# Antibody replacements against a PARP-type domain-containing protein

The target is a PARP-type domain-containing protein from a Candidatus Rokubacteria bacterium.

Target sequence (residues unprefixed below): MNTQEALRRLIRRKLSDGRLPSDRIPTVWGTPSDGEKCDACDSILAKDQLLMEGTSLAGGRPVQFHVTCFQIWDEERRVLDGEAHRSSS

Starting Fv (heavy chain H:, light chain L:, each numbered sequentially): VH: EVQLLESGGGLVQPGGSLRLSCAASGFTFSKYNMSWVRQAPGKGLEWVSTIKHGSDISYDAESVKGRFTISRDNSKNTLYLQMNSLRAEDTAVYYCAKYHFQVTDDGSKFRWDPWGQGTLVTVSS VL: QSALTQPRSVSGSPGQSVTISCTGTRSDVGGFAYISWYQQHPGKAPKVIIYDVSRRASGVPDRFSGSKSGNTASLTISGLQAEDEADYYCSAATDTPGLFGGGTKVTVL

Here is the predicted structure of the unmutated complex.
Amino acid sequence: MNTQEALRRLIRRKLSDGRLPSDRIPTVWGTPSDGEKCDACDSILAKDQLLMEGTSLAGGRPVQFHVTCFQIWDEERRVLDGEAHRSSS
Amino acid sequence: EVQLLESGGGLVQPGGSLRLSCAASGFTFSKYNMSWVRQAPGKGLEWVSTIKHGSDISYDAESVKGRFTISRDNSKNTLYLQMNSLRAEDTAVYYCAKYHFQVTDDGSKFRWDPWGQGTLVTVSS
Amino acid sequence: QSALTQPRSVSGSPGQSVTISCTGTRSDVGGFAYISWYQQHPGKAPKVIIYDVSRRASGVPDRFSGSKSGNTASLTISGLQAEDEADYYCSAATDTPGLFGGGTKVTVL
């Protein structure tokens, strides 16, 4: 199993058990990091990496990601949202 | 209108120093990340450094790390690049650019927009 | 510094289409999603023309279009006009900041 597939499975698990938000995407900004912890992979962002940051829906706490982790989270939450709409209608 | 105006370029000897300035207007400067991007004569665009809005947090290209320092003065709407230990390969037009990276349900904005006119730095003996 | 590969030049006659490729590495897993394209005429600053892979910046003619497939983004200029003769750069946001392609000169024959 390659690193990308392991990361996607971790993010999928965190979405299903609520450790990551699955609702409508907030506004997320890319900015220089200052040693933040990525909410997806739990690793610290390196100083020369971009940080994706924003506030989760309903005025929740800030969310913080690597760019790659954010992309995967965004993809997987949209799949989960699409499944929820099909199931509940 | 949003404007970015670079200054401070010139001729300098190898090992010398120069400080570039970029005067910003037409937007709330302190709320945006800002970048320097350079272009050597006849060559492509090379990102140099980006500084975070509202702070001194920044990151630099490996080619300039330890030699160049990006900074900002939000009270003067001015971005700076302190260039030390200059080398011939630092010869370039240096552009100031406003950095956008924003993602919403409607899509993303990832771009430098706008750019200043550039200021030429020539490192030559 | 560039990890984005572009052809050095492309050319076409007025009215034809040209396509410029921008290829990144597969280490950008989760997609090659955040792409922008810049046009630069001689002696001028770059100007963003395409962002979000395929969205045109304000005032950019609809003959400019963008797409991607896998780790390759493409800029297509259809209905080529003399004023399209310029250098074109791609950029991508990945975990590594500030990636630009090497640039492509478009020549209108």
């Amino acid at each position: 199993m390659n690193t990308q597939e392991a990361l996607r499975r971790l993010i999928r698990r965190k979405l299903s058990d609520g450790r990551l938000p699955s609702d409508r995407i907030p506004t997320v900004w890319g900015t220089p990091s200052d040693g933040e912890k990525c909410d997806a992979c739990d690793s610290i962002l390196a100083k020369d990496q971009l940080l994706m940051e924003g506030t989760s829906l309903a005025g929740g706490r800030p969310v913080q990601f690597h760019v790659t982790c954010f992309q995967i989270w965004d993809e997987e939450r949209r799949v989960l949202d699409g499944e929820a709409h099909r199931s509940s209608s | 209108e949003v404007q970015l105006l670079e200054s401070g370029g010139g001729l300098v000897q190898p090992g010398g120093s120069l400080r570039l300035s970029c005067a910003a207007s037409g937007f709330t400067f302190s709320k945006y990340n800002m970048s320097w991007v350079r272009q050597a004569p006849g060559k492509g665009l090379e990102w140099v450094s980006t500084i975070k809005h509202g702070s001194d947090i920044s990151y630099d290209a490996e080619s300039v790390k330890g030699r160049f320092t990006i900074s900002r003065d939000n009270s003067k709407n001015t971005l700076y690049l302190q260039m030390n230990s200059l080398r011939a390969e630092d010869t370039a037009v240096y552009y100031c650019a406003k950095y956008h990276f924003q993602v919403t349900d409607d899509g993303s904005k990832f771009r430098w927009d706008p750019w200043g006119q550039g200021t030429l730095v020539t490192v030559s003996s | 510094q560039s990890a984005l590969t572009q052809p050095r030049s492309v050319s076409g006659s007025p009215g034809q289409s040209v396509t410029i490729s921008c290829t990144g590495t597969r280490s950008d897993v989760g997609g090659f999603a955040y792409i922008s394209w810049y046009q630069q005429h001689p002696g001028k600053a770059p100007k963003v023309i395409i962002y979000d892979v395929s969205r045109r910046a304000s005032g950019v003619p609809d003959r400019f279009s963008g797409s991607k497939s896998g780790n390759t983004a493409s800029l297509t200029i259809s209905g080529l006009q003399a004023e399209d003769e310029a250098d074109y750069y791609c950029s991508a946001a990945t975990d590594t900041p500030g990636l630009f392609g090497g640039g492509t000169k478009v020549t209108v024959l």

All structures and binding outcomes here are computer predictions, not measurements.

## Trial 1: H:Y99F + H:T104Y

In CDR-H3, H:Tyr99 grazes Gly30 and Leu50, and H:Thr104 rests against Thr27. Is this pair of replacements predicted to favor binding?

Result: Yes, it is favorable, and both are kept. The new residues touch the same partners, while H:Asp105 loses its salt bridge to Arg24. The contacts do not explain the gain.

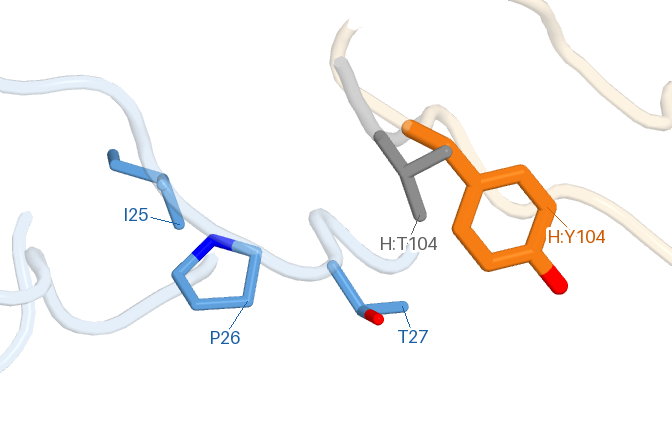
H:T104Y beside Ile25, Pro26 and Thr27, with the old side chain gray, the new one orange and target residues blue. Dashes in these pictures mark polar contacts in a single prediction; the text counts only contacts that most of the models share.

## Trial 2: H:Y59F + L:Y34L + L:D95N

H:Tyr59 in CDR-H2 lies against Pro32, Asp48, Gln49 and Leu50. L:Tyr34 in CDR-L1 covers helix residues Val67, Phe70 and Gln71, while L:Asp95 in CDR-L3 hydrogen-bonds to Leu50, Val67 and Thr68. Is predicted binding preserved?

Result: No, it falls below that of the best design so far. H:Phe59 adds Lys47 to its contacts and L:Asn95 keeps the hydrogen bonds, but L:Leu34 loses steady contact. Leucine may be too short to reach the helix.

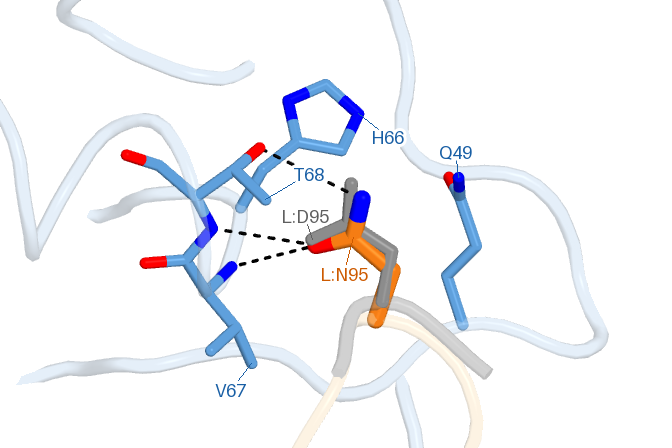
L:D95N with Gln49, His66, Val67 and Thr68.

## Trial 3: H:N33F + H:S58T + L:A33N

H:Asn33 in CDR-H1 hydrogen-bonds to the Gly30 backbone and touches Thr31. H:Ser58 brushes Pro32 and Lys47, and L:Ala33 meets Gln71. Is predicted binding lower or higher afterward?

Result: Much lower, with no reliable bound arrangement. A bulky ring without hydrogen-bonding groups may fit poorly against this strand, although the other replacements could contribute.

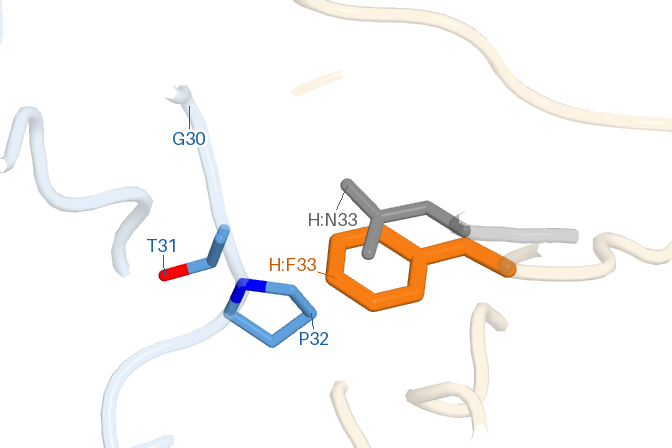
H:N33F with Gly30, Thr31 and Pro32.

## Trial 4: H:F99Y + H:Y104N + L:T94V

H:Phe99 lightly touches Gly30 and Leu50, H:Tyr104 leans on Thr27, and L:Thr94 skims Leu50 and Val67. True or false: these replacements are predicted to favor binding over the best design so far.

Result: False; they disfavor it. All three new residues make only glancing contacts. H:Asp105 regains its Arg24 salt bridge but loses a backbone hydrogen bond to Arg78. Looser packing at Thr27 may play a part.

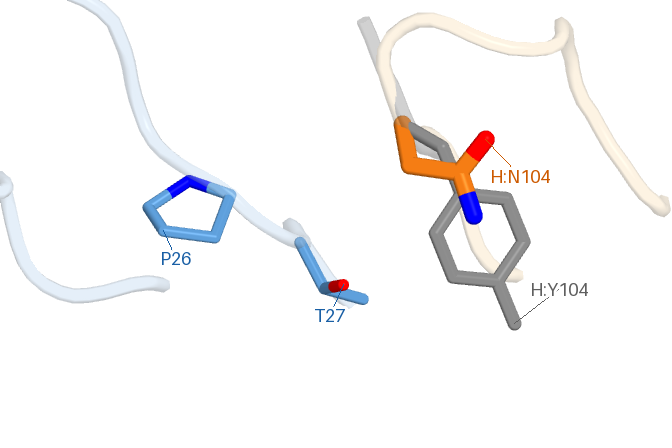
H:Y104N with Pro26 and Thr27.

## Trial 5: H:N33D + H:F101I + L:D95H

H:Phe101 pairs backbone to backbone with Gly30 and lays its ring against Gly30, Leu50 and Met52. H:Asn33 also bonds to Gly30, and L:Asp95 to Leu50, Val67 and Thr68. Is this change expected to favor binding?

Result: No, it is strongly unfavorable, and the model cannot place the binder confidently. Isoleucine may cover the hydrophobic patch poorly, and histidine may not reproduce aspartate's hydrogen bonds.

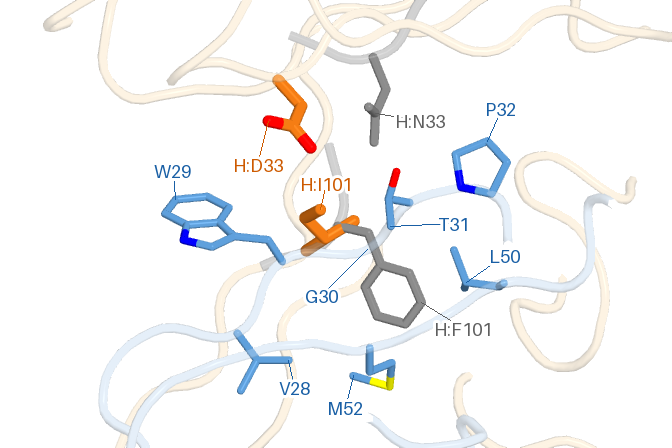
H:F101I and H:N33D with the Val28–Pro32 strand, Leu50 and Met52.

## Trial 6: H:K52F + H:S58R

In CDR-H2, H:Lys52 lies along Thr31 and Pro32, while H:Ser58 only grazes Pro32 and Lys47. Does modelled binding hold up?

Result: No, it drops sharply, leaving no dependable docked structure. A rigid ring may not fit where flexible lysine does, and it removes a positive charge near Glu36. The added arginine could also interfere.

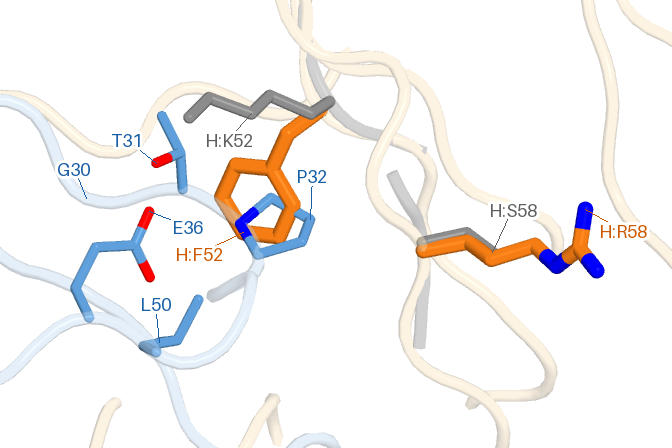
H:K52F and H:S58R laid onto the earlier design's pose, with Gly30, Thr31, Pro32, Glu36 and Leu50.

## Trial 7: H:K52Y + L:Y34S

H:Lys52 contacts Thr31 and Pro32, and L:Tyr34 spans Val67, Phe70 and Gln71. Does computed binding go down or up?

Result: Far down, again without a trustworthy complex. This fits a poor tolerance for rings at H:52 and a need for reach at L:34, though neither replacement is tested alone.

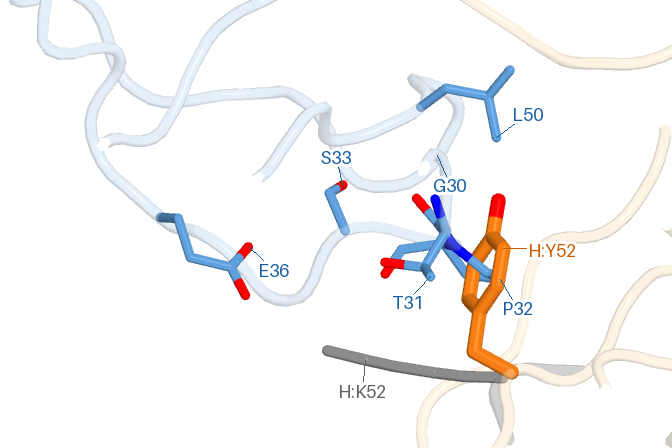
H:K52Y laid onto the earlier design's pose, with Gly30 through Ser33, Glu36 and Leu50.

## Trial 8: H:F101L + H:V103I + L:P97N

H:Phe101 covers Gly30, Leu50 and Met52. H:Val103 pairs with the Val28 backbone and touches Phe70, while L:Pro97 rests on Leu50. True or false: this set should improve predicted binding.

Result: False; it is strongly disfavored. Both backbone pairings survive and H:Ile103 adds packing against Val28 and Met52, but H:Leu101 loses Leu50 and L:Asn97 only skims it. Uncovering Leu50, along with lost contacts at Pro32, Gln49 and Thr27, probably outweighs new salt bridges to Glu36 and Arg24.

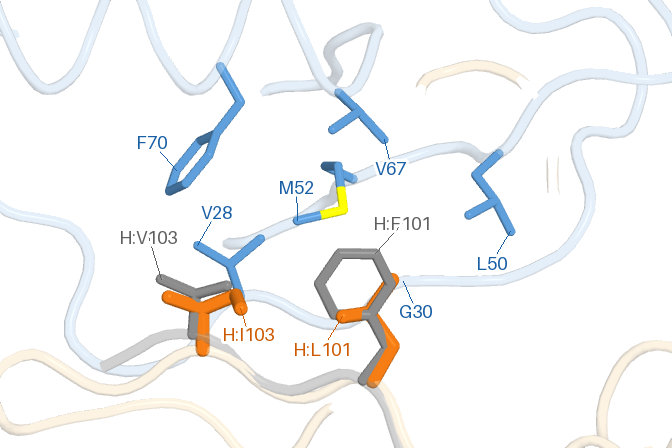
H:F101L and H:V103I with Val28, Gly30, Leu50, Met52, Val67 and Phe70.

## Trial 9: H:V103Y + H:Y104Q

H:Val103 meets the Val28 backbone and the Phe70 ring, and H:Tyr104 sits against Thr27. Does the model find these replacements favorable for binding?

Result: No, very unfavorable. H:Tyr103 retains valine's contacts and adds hydrogen bonds to Asp74 and Arg78, while H:Gln104 still touches Thr27. Elsewhere, H:Ile57 leaves Pro32 and H:Asp105 loses its backbone bond to Arg78. The larger ring may shift the binder, but the contacts hardly explain so large a fall.

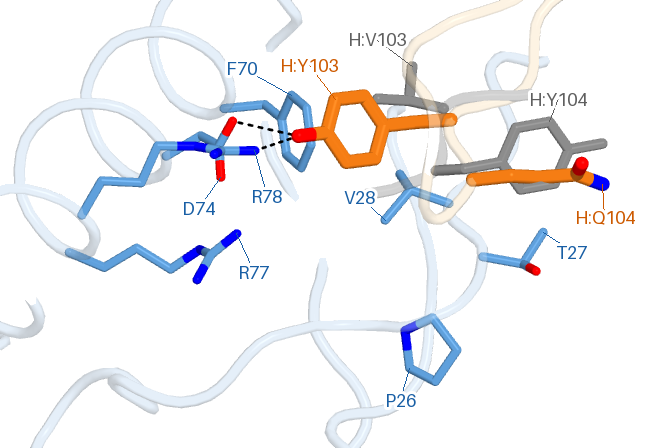
H:V103Y and H:Y104Q with Pro26, Thr27, Val28, Phe70, Asp74, Arg77 and Arg78.

## Trial 10: H:Y59H + H:F101Y + L:T94S

All three original residues reach Leu50: H:Tyr59 alongside Pro32, Asp48 and Gln49, H:Phe101 alongside Gly30 and Met52, and L:Thr94 only faintly. Is predicted binding maintained?

Result: No, it is greatly reduced. H:His59 gains hydrogen bonds to the Ser33 and Lys47 backbones but loses Leu50. H:Tyr101 and L:Ser94 keep the old contacts, while H:Gln102 leaves Thr27 and L:Tyr34 leaves Val67. Added polarity around the hydrophobic Leu50 may be costly.

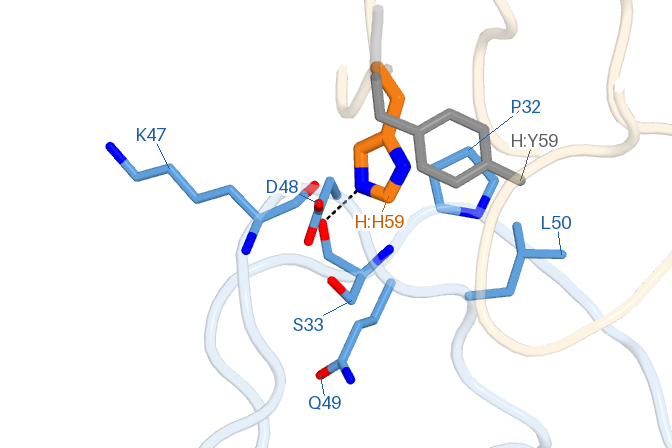
H:Y59H with Pro32, Ser33 and Lys47 through Leu50.

## Trial 11: H:Y104H + H:D105S

H:Tyr104 touches Thr27. H:Asp105 rests on Arg24, forms salt bridges with Arg77 and Arg78, and makes a backbone hydrogen bond to Arg78. Is binding expected to be weaker or stronger?

Result: Weaker. H:His104 adds a hydrogen bond to Thr27, but H:Ser105 keeps only the Arg24 contact. Removing a negative charge among these arginines is a plausible cause.

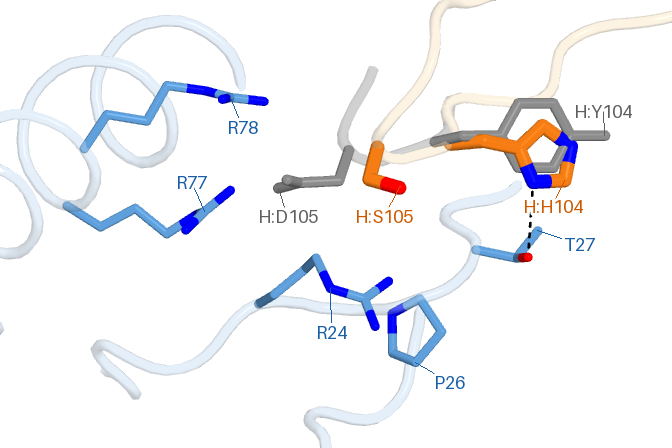
H:D105S and H:Y104H with Arg24, Pro26, Thr27, Arg77 and Arg78.

## Trial 12: H:N33D + H:I57P + L:A57P

H:Asn33 bonds to the Gly30 backbone and touches Thr31. H:Ile57 in CDR-H2 lies on Pro32 and Asp34, while L:Ala57 in CDR-L2 has no lasting target contact. True or false: the prediction favors this variant.

Result: True, and all three replacements carry forward. H:Asp33 hydrogen-bonds to Thr31 instead of Gly30, H:Pro57 retains only Asp34, and L:Pro57 stays clear of the target. H:Tyr59 loses Leu50. The new bond or proline-stiffened loops might help, but credit cannot be assigned. Evidently H:N33D, also present in trial 5, is tolerable with different companions.

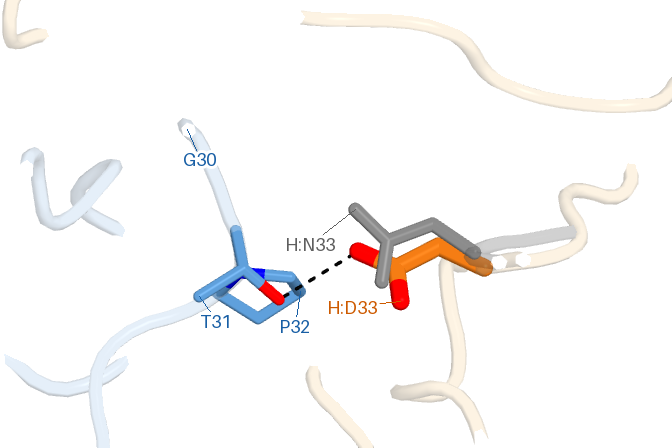
H:N33D with Gly30, Thr31 and Pro32.

## Trial 13: H:S55G + H:Q102R + L:G31L

H:Ser55 makes no steady contact, H:Gln102 lies on Trp29, and L:Gly31 in CDR-L1 makes a backbone hydrogen bond to Gln71. Is this change predicted to help binding?

Result: No, it is unfavorable. H:Gly55 remains out of contact and H:Arg102 still meets Trp29, but L:Leu31 does not engage the target. The lost Gln71 bond or the added positive charge may matter.

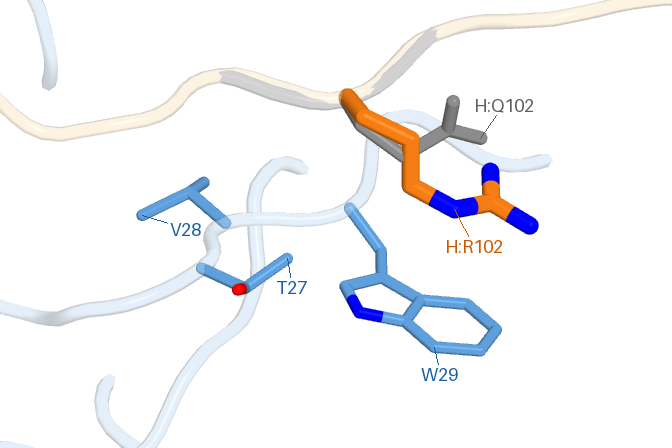
H:Q102R with Thr27, Val28 and Trp29.

## Trial 14: H:F101E + H:D105N + L:F32Y

H:Phe101 covers Gly30, Leu50 and Met52, H:Asp105 engages Arg24, Arg77 and Arg78, and L:Phe32 brushes Gln71. Is computed binding preserved?

Result: No, it falls steeply, and the binder's placement becomes uncertain. Putting glutamate against a hydrophobic patch is the likeliest problem, perhaps compounded by neutralizing H:105.

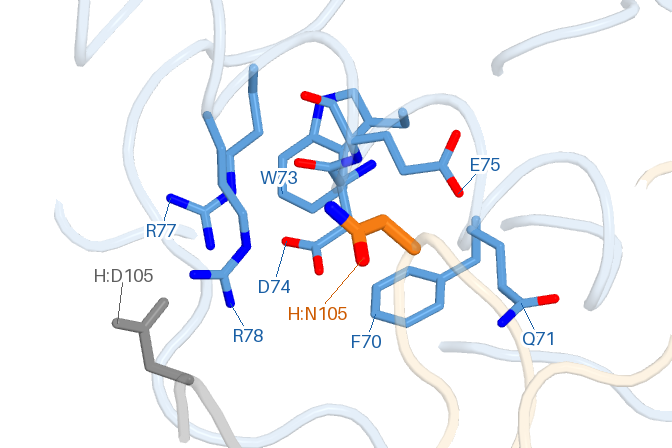
H:D105N laid onto the earlier design's pose, with Phe70, Gln71, Trp73, Asp74, Glu75, Arg77 and Arg78.

## Trial 15: H:Y104T + H:W112F + L:G31L

H:Tyr104 rests on Thr27, H:Trp112 in CDR-H3 has no steady target partner, and L:Gly31 bonds through its backbone to Gln71. Is predicted binding lower or higher than in the best design so far?

Result: Higher, and all three are kept. H:Thr104, the starting residue, holds Thr27, and H:Phe112 stays out of contact. Unlike in trial 13, L:Leu31 retains the backbone bond and packs against Thr68 and Gln71. This extra helix coverage may explain the gain, which comes even though H:Asp105 loses its bonds to Arg77 and Arg78.

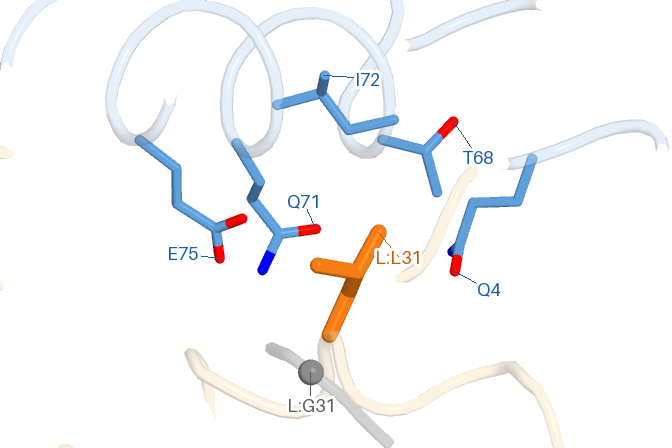
L:G31L with Gln4, Thr68, Gln71, Ile72 and Glu75.

## Trial 16: H:H100I + H:Q102R

H:His100 and H:Gln102 both lie against Trp29, and the glutamine also reaches Thr27. True or false: these replacements would favor modelled binding.

Result: False; they would disfavor it. H:Ile100 makes no lasting contact, and H:Arg102 merely grazes Val28 and Trp29. Loss of packing around the tryptophan is the probable reason.

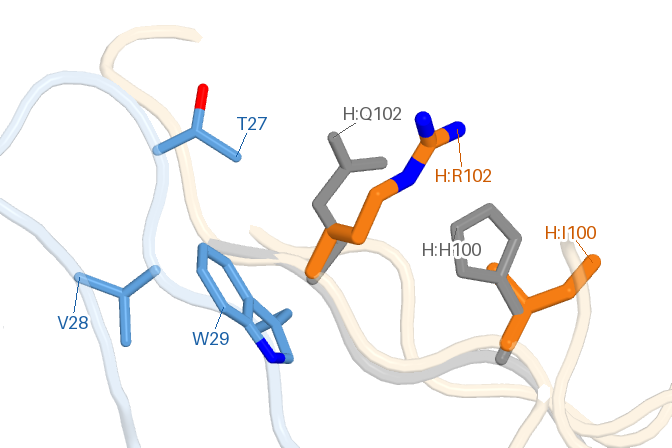
H:Q102R and H:H100I with Thr27, Val28 and Trp29.

## The final design

The best design comes from trial 15 and differs from the start by H:N33D + H:I57P + H:Y99F + H:W112F + L:G31L + L:A57P. Its predicted binding is far better than the start's, and its interface is modelled with confidence.

Final sequence: VH: EVQLLESGGGLVQPGGSLRLSCAASGFTFSKYDMSWVRQAPGKGLEWVSTIKHGSDPSYDAESVKGRFTISRDNSKNTLYLQMNSLRAEDTAVYYCAKFHFQVTDDGSKFRFDPWGQGTLVTVSS VL: QSALTQPRSVSGSPGQSVTISCTGTRSDVGLFAYISWYQQHPGKAPKVIIYDVSRRPSGVPDRFSGSKSGNTASLTISGLQAEDEADYYCSAATDTPGLFGGGTKVTVL

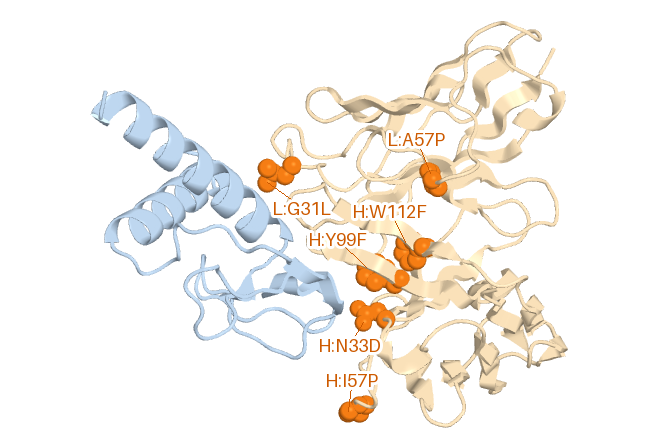
The final complex, with the target pale blue, the binder pale orange and side chains that differ from the start as orange spheres.

## What this target wants from a binder

Because every trial combines replacements, these preferences are inferences. The predictions favor a CDR-H3 that pairs with the target's strand at Val28 and Gly30. They favor phenylalanine at H:101 over Leu50 and Met52, compact valine at H:103 against Phe70, and histidine and glutamine at H:100 and H:102 around Trp29. H:104 accepts threonine or tyrosine. An acidic H:105 suits the nearby arginines, although no particular salt bridge tracks success.

Around Thr31 and Pro32, the favored residues are small, polar H:Asp33, flexible H:Lys52 and aromatic H:Tyr59. Along the Val67–Gln71 helix, they are far-reaching L:Tyr34, hydrogen-bonding L:Asp95 and, with suitable companions, L:Leu31. L:Pro97 helps cover Leu50.

The predictions argue against replacing H:Phe101, putting rings at H:33, H:52 or H:103, placing arginine at H:102, or shortening L:Tyr34. Extra hydrogen bonds and salt bridges repeatedly appear in poorer variants, so they are no reason to give up packing.